# Mutational analysis of a nanobody designed against a carrier domain-containing protein

The target was a carrier domain-containing protein from Rhodanobacteraceae.

Target sequence: MTEPQSIDAIRDQVFAIIAKQAKIDVATIRNDSTLKDLGVASLDAIEVIFDIEEHFDIHFPDQGTNFDTDTVQHLIDAVVAAQAAGGEGGAQ

Starting nanobody (numbered sequentially, not by an antibody scheme): QLQLVESGGGLVQAGGSMRLSCAASGSVGGYLMGWHRQAPGKQRELVAAIFLSLPGADDSVKGRFTISRDNTKNTVYLQMNSLKVEDTAVYYCARGDRSTRLFAYWGQGTQVTVSS

Modelled complex:
């Protein structure tokens, strides 16, 4: 799958991943939610990040994003940024 | 070959605190890092993990144990507070492979004994 997706499509997919892991209704998720607010904390939050990396075939950089305190919007932006970077060879 | 060396274990009274350290011979940043423990007669269990500066702890120790790391020292820490006798175990540091959710590299462990 090499076609870029719209921001709305990426958001919907991120929402679905979070909802599945947190076992909550996707309708409760907002762009300004944090994972903690949604009850996705601790080890569950790490699983969400792995699920997103697998789904979008990306690797987030180690620094620059604070997944503990950032909103879901920031997570969506991080996905877009990681896709634009083309998965540069950071794992060497 | 990556080496992980735990330190800081020992004997501590219930209600006390202890800090474990894990010195790595290579990078810890960008990797899943975790602390596991194994009590006598029990399976090894994940206690805490950190990934992309996102720390996490198992529900059994949540609020009492905190994982952290110092990427410049290639060191991972486990701060253990309000220790209970049931926390008695050998504690292992582990590092994952970025491409999987599996811990691939393990230390030899450090004993933590909590006396009542």
């Amino acid at each position: 799958m090499t076609e870029p997706q719209s921001i709305d499509a990426i958001r919907d997919q991120v929402f679905a991943i979070i909802a599945k892991q947190a076992k909550i209704d996707v309708a409760t998720i907002r762009n300004d939610s944090t994972l903690k607010d949604l009850g996705v904390a601790s080890l569950d939050a790490i699983e969400v990040i792995f699920d997103i990396e697998e789904h979008f075939d990306i690797h987030f950089p180690d620094q620059g994003t604070n997944f503990d305190t950032d909103t879901v919007q920031h997570l969506i932006d991080a996905v877009v940024a990681a896709q634009a970077a083309g998965g540069e060879g950071g794992a060497q | 070959q990556l080496q992980l060396v735990e330190s800081g274990g020992g004997l501590v009274q219930a209600g006390g605190s202890m800090r474990l350290s894990c010195a790595a011979s290579g990078s810890v940043g960008g990797y899943l890092m975790g602390w596991h423990r194994q009590a006598p007669g029990k399976q090894r269990e994940l206690v805490a993990a950190i990934f992309l500066s996102l720390p996490g702890a198992d529900d059994s120790v949540k609020g009492r144990f905190t994982i952290s790391r110092d990427n410049t020292k290639n060191t991972v820490y486990l701060q253990m507070n309000s220790l209970k006798v049931e926390d008695t175990a050998v504690y292992y540091c582990a590092r994952g492979d970025r491409s999987t959710r599996l811990f691939a590299y393990w230390g030899q462990g450090t004993q933590v004994t909590v006396s009542s």

All structures and outcomes described here were computed, and none was measured experimentally.

## 1. G56S

G56S, in CDR2, was predicted to bind worse than the starting design, which served as the first reference. Serine packed against target S42 and L43, which glycine had only grazed, but binder A57 lost its backbone hydrogen bond to S42. The added side chain may have displaced the loop.

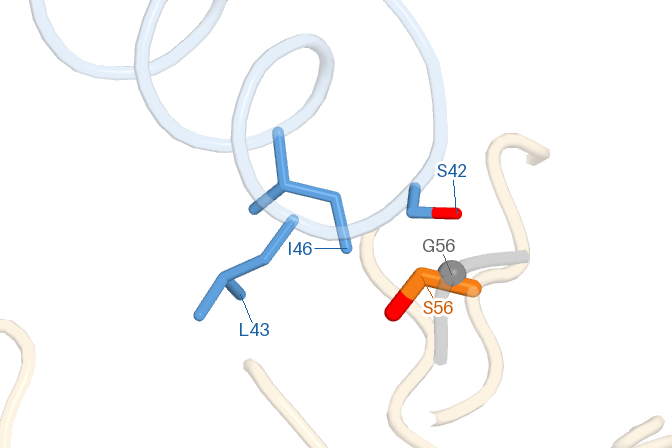
G56S beside target S42, L43 and I46, with the old side chain in gray, the new one in orange and target residues in blue. These views use one predicted model apiece and draw its polar contacts as dashes; the text follows the consensus of the predictions, so the two can differ.

## 2. G30R, F51W, A57L and R101N

Combining G30R, F51W, A57L and R101N gave a large predicted loss. The mutant could not be placed reliably on the target, so its contacts were unknown. One plausible cost was the removal of R101, a CDR3 residue that had formed salt bridges with target E47, D51 and E54.

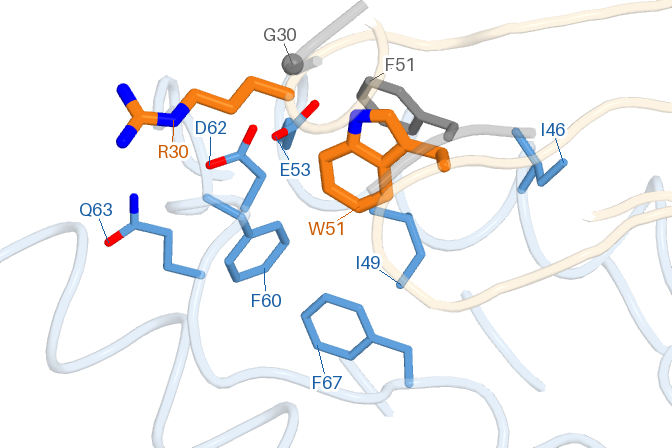
F51W and G30R with target I46, I49, E53, F60 and D62.

## 3. G56L and R101Y

The mutant carrying G56L and R101Y was a far poorer predicted binder, with no dependable binding geometry. Leucine added bulk where even serine had been unfavorable, and tyrosine could not reproduce the arginine's salt bridges. Either could have contributed.

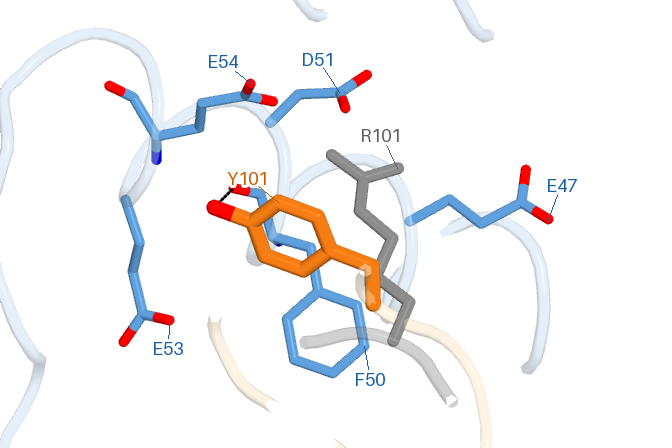
R101Y with target E47, F50, D51 and E54.

## 4. F51Y

F51Y, in CDR2, produced a predicted gain and became the reference. The ring still lay against I46, I49, F50 and E53 of the target helix, and the new hydroxyl formed a hydrogen bond with E53. This apparently outweighed the loss of a hydrogen bond between binder N71 and target D62.

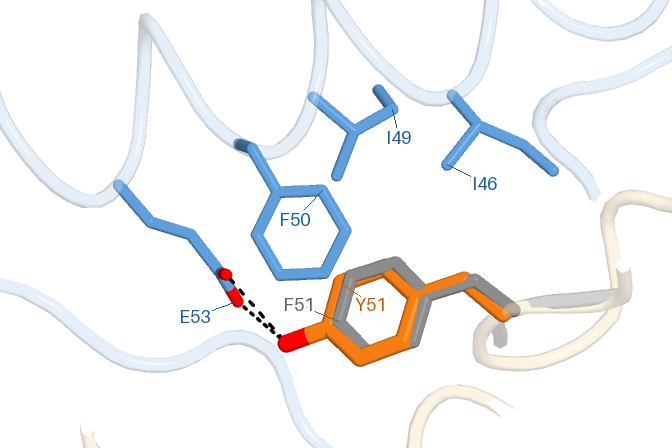
F51Y with target I46, I49, F50 and E53.

## 5. L32Y and R101W

With L32Y and R101W, the nanobody was predicted to bind worse. In CDR1, tyrosine kept the leucine's contact with target F50 and also reached I46. Tryptophan likewise retained F50 but made no salt bridges, suggesting that aromatic packing did not compensate for the missing charge.

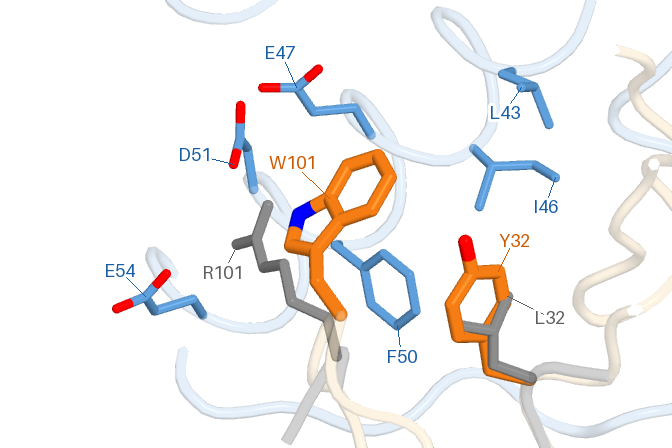
R101W and L32Y with target I46, E47, F50, D51 and E54.

## 6. A49V, L54R, P55T and G56R

The CDR2 mutations A49V, L54R, P55T and G56R caused a large predicted loss, and no reliable complex emerged. Binder L54 had rested against target A45, I46, F67 and D68, while the other three residues made only marginal contact. Two long, charged side chains may have fitted this largely nonpolar surface poorly.

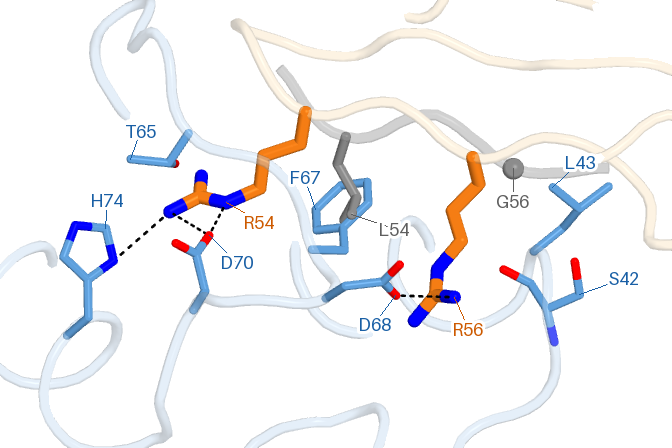
L54R and G56R with target S42, L43, F67 and D68.

## 7. S53H and A57W

S53H with A57W left predicted binding essentially unchanged, and neither was retained. Histidine packed against target N66, whereas serine had only brushed T65 and D68. Tryptophan preserved the backbone hydrogen bond to target S42 and added packing there, while binder R69 and N71 engaged target D62. The contacts did not explain the lack of improvement.

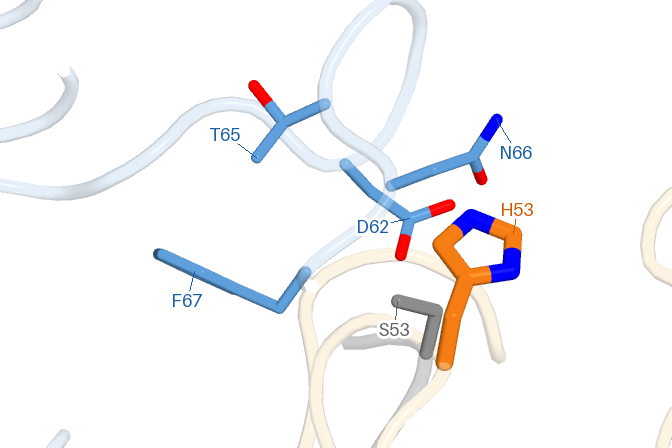
S53H with target D62, T65, N66 and F67.

## 8. R101V

R101V alone made a poorer predicted binder. Valine still touched target F50, but the salt bridges to E47, D51 and E54 disappeared, as did the contact between binder L54 and target F67. This was the most direct evidence that the acidic face of the helix favored a positive partner.

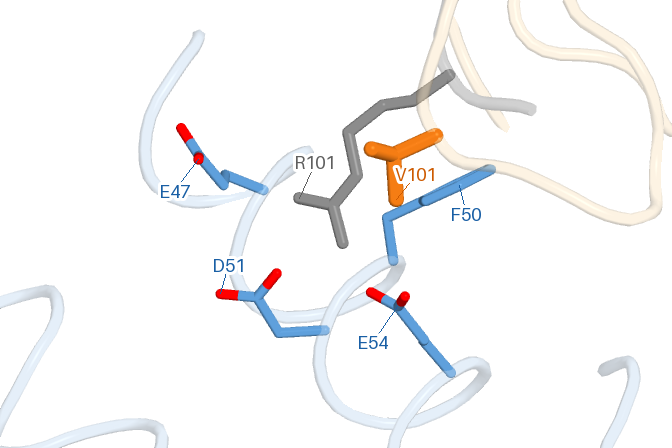
R101V with target E47, F50, D51 and E54.

## 9. G30R, L32F, Y51V and A57L

A predicted loss followed from G30R, L32F, Y51V and A57L. The nanobody shifted on the target, with V51 losing target E53 and binder Y31 engaging it instead. Binder F32 stayed on target F50, R30 only skimmed target D62 and Q63, and the L57 backbone bonded to target A41 and L43 in place of S42. The rearrangement obscured the role of each mutation.

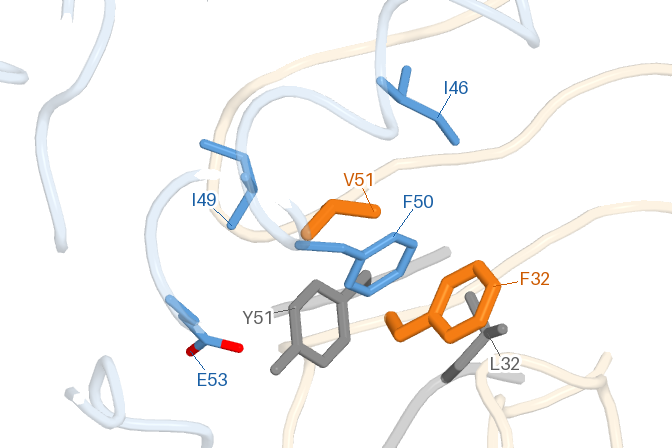
Y51V and L32F with target I46, I49, F50 and E53.

## 10. L54T and A57E

The mutant with L54T and A57E was predicted to bind better and became the reference, retaining F51Y. Threonine exchanged the leucine's broad packing for contact with target I49 and a hydrogen bond to the F67 backbone. Glutamate kept the backbone hydrogen bond to target S42. Elsewhere, framework residues R69 and N71 engaged target D62 and binder S53 packed against target G64, although binder L52 lost target F67. The threonine's new bond was a plausible contributor, but neither mutation was tried alone.

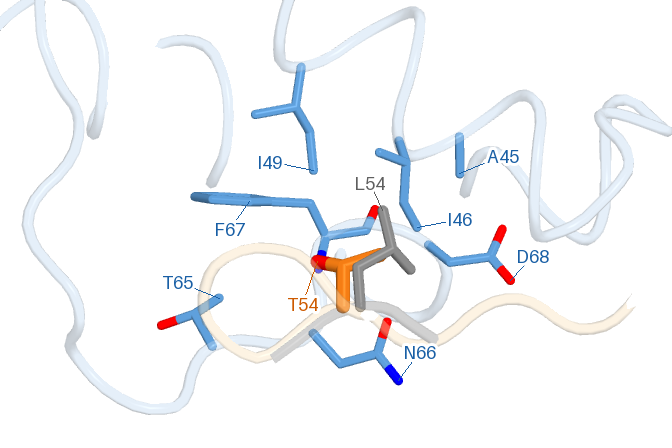
L54T with target A45, I46, I49, F67 and D68.

## 11. S53G and P55A

S53G and P55A made no appreciable difference to predicted binding and were not carried forward. Glycine gave up the serine's packing and its hydrogen bond to the target G64 backbone, while alanine, like proline, remained peripheral. New contacts from binder G30, L52 and T54 to target D62, F67 and D68, respectively, may have compensated.

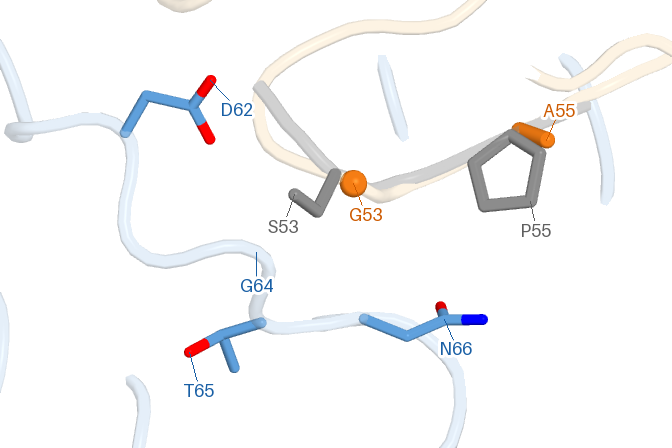
S53G and P55A with target D62, G64, T65 and N66.

## 12. Y51H, L52E, P55E and R101T

Together, Y51H, L52E, P55E and R101T yielded a far poorer predicted binder. Its placement was too uncertain to assign contacts. Adding two glutamates and removing an arginine probably increased repulsion from the acidic target, and glutamate was an unlikely substitute for the leucine that had lain against target F60 and D62.

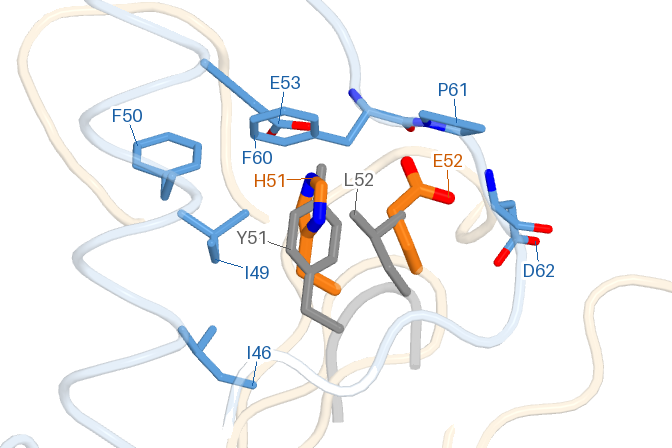
L52E and Y51H with target I49, F50, E53, F60 and D62.

## 13. T54F and G56A

T54F with G56A was predicted to bind much worse. Phenylalanine packed against target I49, F67 and D70 but lacked the threonine's hydrogen bond, and alanine pressed more closely than glycine against target S42, L43 and I46. Binder R69 and N71 both lost target D62, suggesting that extra bulk in CDR2 came at the expense of polar contacts.

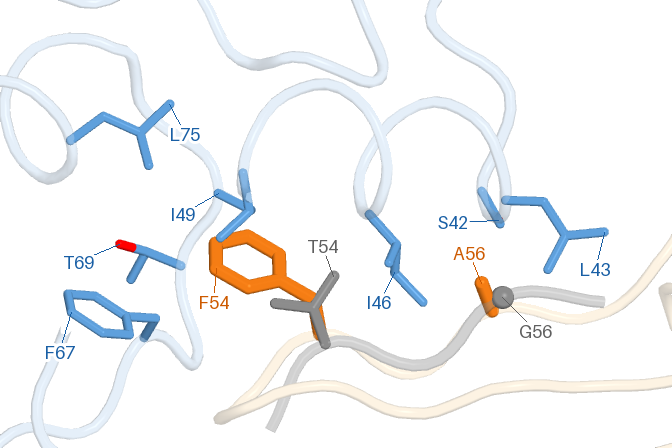
T54F and G56A with target S42, L43, I46, I49 and F67.

## 14. Y51K

The single mutation Y51K brought a large predicted loss. Lysine formed a salt bridge with target E53 and still contacted I46, I49 and F50, but binder R69 and N71 released target D62. The new ion pair probably could not offset replacing a ring with a charged, flexible chain on a hydrophobic patch.

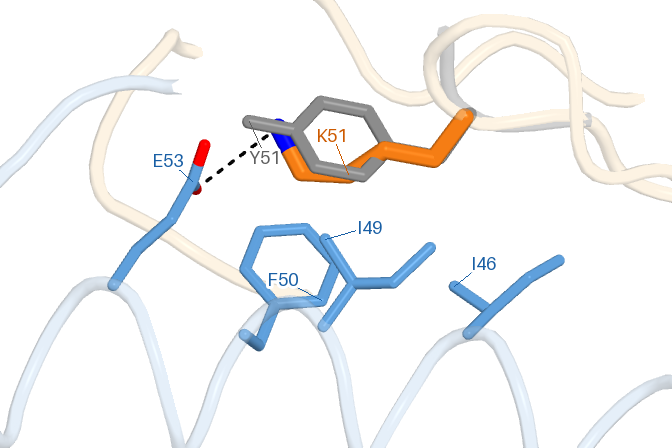
Y51K with target I46, I49, F50 and E53.

## 15. A49I, Y51W, E57W and R101Y

The mutant bearing A49I, Y51W, E57W and R101Y was predicted to bind far worse. Binder I49 gained packing against target L43 and I46, W57 did so against target S42, and W51 kept a hydrogen bond to target E53. Y101, however, made no stable contact, so the loss of the arginine's interactions was a likely contributor.

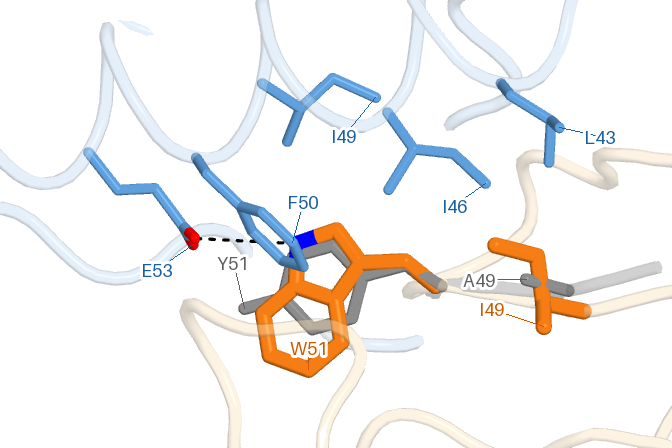
Y51W and A49I with target L43, I46, I49, F50 and E53.

## 16. Y51F

The reversion Y51F resulted in a predicted loss. Phenylalanine stayed against target I46, I49 and F50 but no longer engaged E53, although binder R98 gained a salt bridge there and packing against target H59. As in mutant 4, the tyrosine hydroxyl appeared useful.

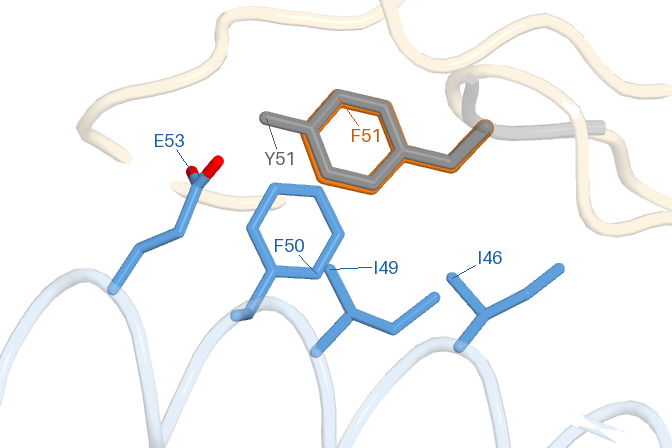
Y51F with target I46, I49, F50 and E53.

## 17. G30W and L52R

G30W and L52R gave a poorer predicted binder. Tryptophan packed against target P61 and D62, where glycine had made little contact. Arginine lost the leucine's packing against target D62 but stayed on F60, bonded to its backbone and formed a salt bridge with E53. These added contacts did not account for the outcome.

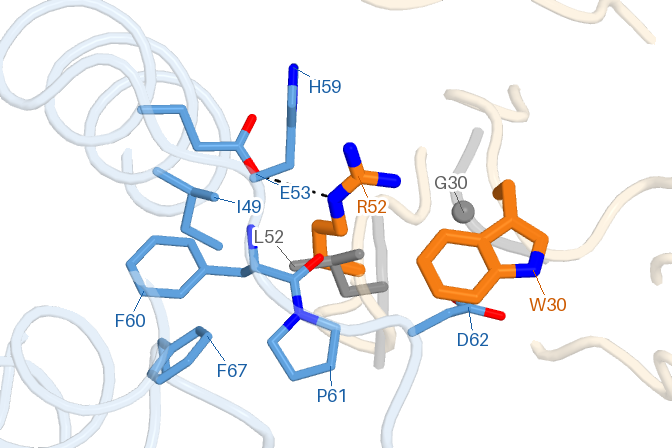
L52R and G30W with target E53, F60, P61 and D62.

## 18. G29S, Y51F, S99H and T100S

G29S, Y51F, S99H and T100S together produced a predicted gain, and all were retained. In CDR1, S29 turned a glancing contact with target D62 into a hydrogen bond. In CDR3, where neither replaced residue had made stable contact, H99 hydrogen-bonded to target E53 and packed against E53 and H59, while S100 grazed target F50. Binder F51 lost the tyrosine's bond to E53 and its packing against target I46. Because Y51F alone had been unfavorable, the other mutations presumably compensated, perhaps through histidine taking over that bond.

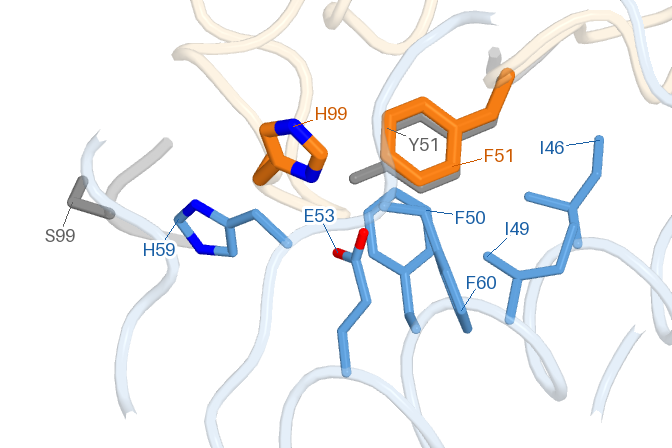
Y51F and S99H with target I49, F50, E53 and H59.

## Final design and target preferences

Mutant 18 was the best design overall and was predicted to bind far better than the starting nanobody, with a confidently modelled interface. It carried G29S, L54T, A57E, S99H and T100S, position 51 having returned to phenylalanine.

Final sequence: QLQLVESGGGLVQAGGSMRLSCAASGSVSGYLMGWHRQAPGKQRELVAAIFLSTPGEDDSVKGRFTISRDNTKNTVYLQMNSLKVEDTAVYYCARGDRHSRLFAYWGQGTQVTVSS

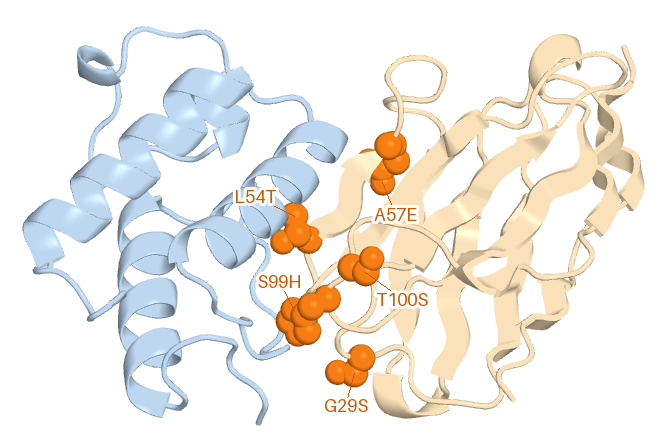
The final complex, with the target in pale blue, the binder in pale orange and side chains that differ from the start as orange spheres.

The predictions favored a hydrophobic center surrounded by partners for the target's acidic residues. At the center, binder position 51 suited phenylalanine or tyrosine against target I49 and F50, supported by binder L32, L46 and L52 on target F50, L43 and F60, respectively. Arginine at binder position 101 paired with target E47, D51 and E54, and every mutant that replaced it was a poorer predicted binder. Target E53 appeared to favor a hydrogen-bonding ring, supplied by either binder Y51 or H99.

Along the target loop, the preferred design placed S29, S53, R69 and N71 around target D62 and a small hydroxyl-bearing residue, T54, against the target F67 backbone. Binder position 57 bonded to target S42 through its backbone and accommodated varied side chains. The predictions argued against lysine at position 51 and against enlarging G56. Less directly, combined mutations also disfavored charged residues at 52 and phenylalanine or arginine at 54. Added packing alone was a poor guide to predicted binding, especially when it cost existing polar contacts.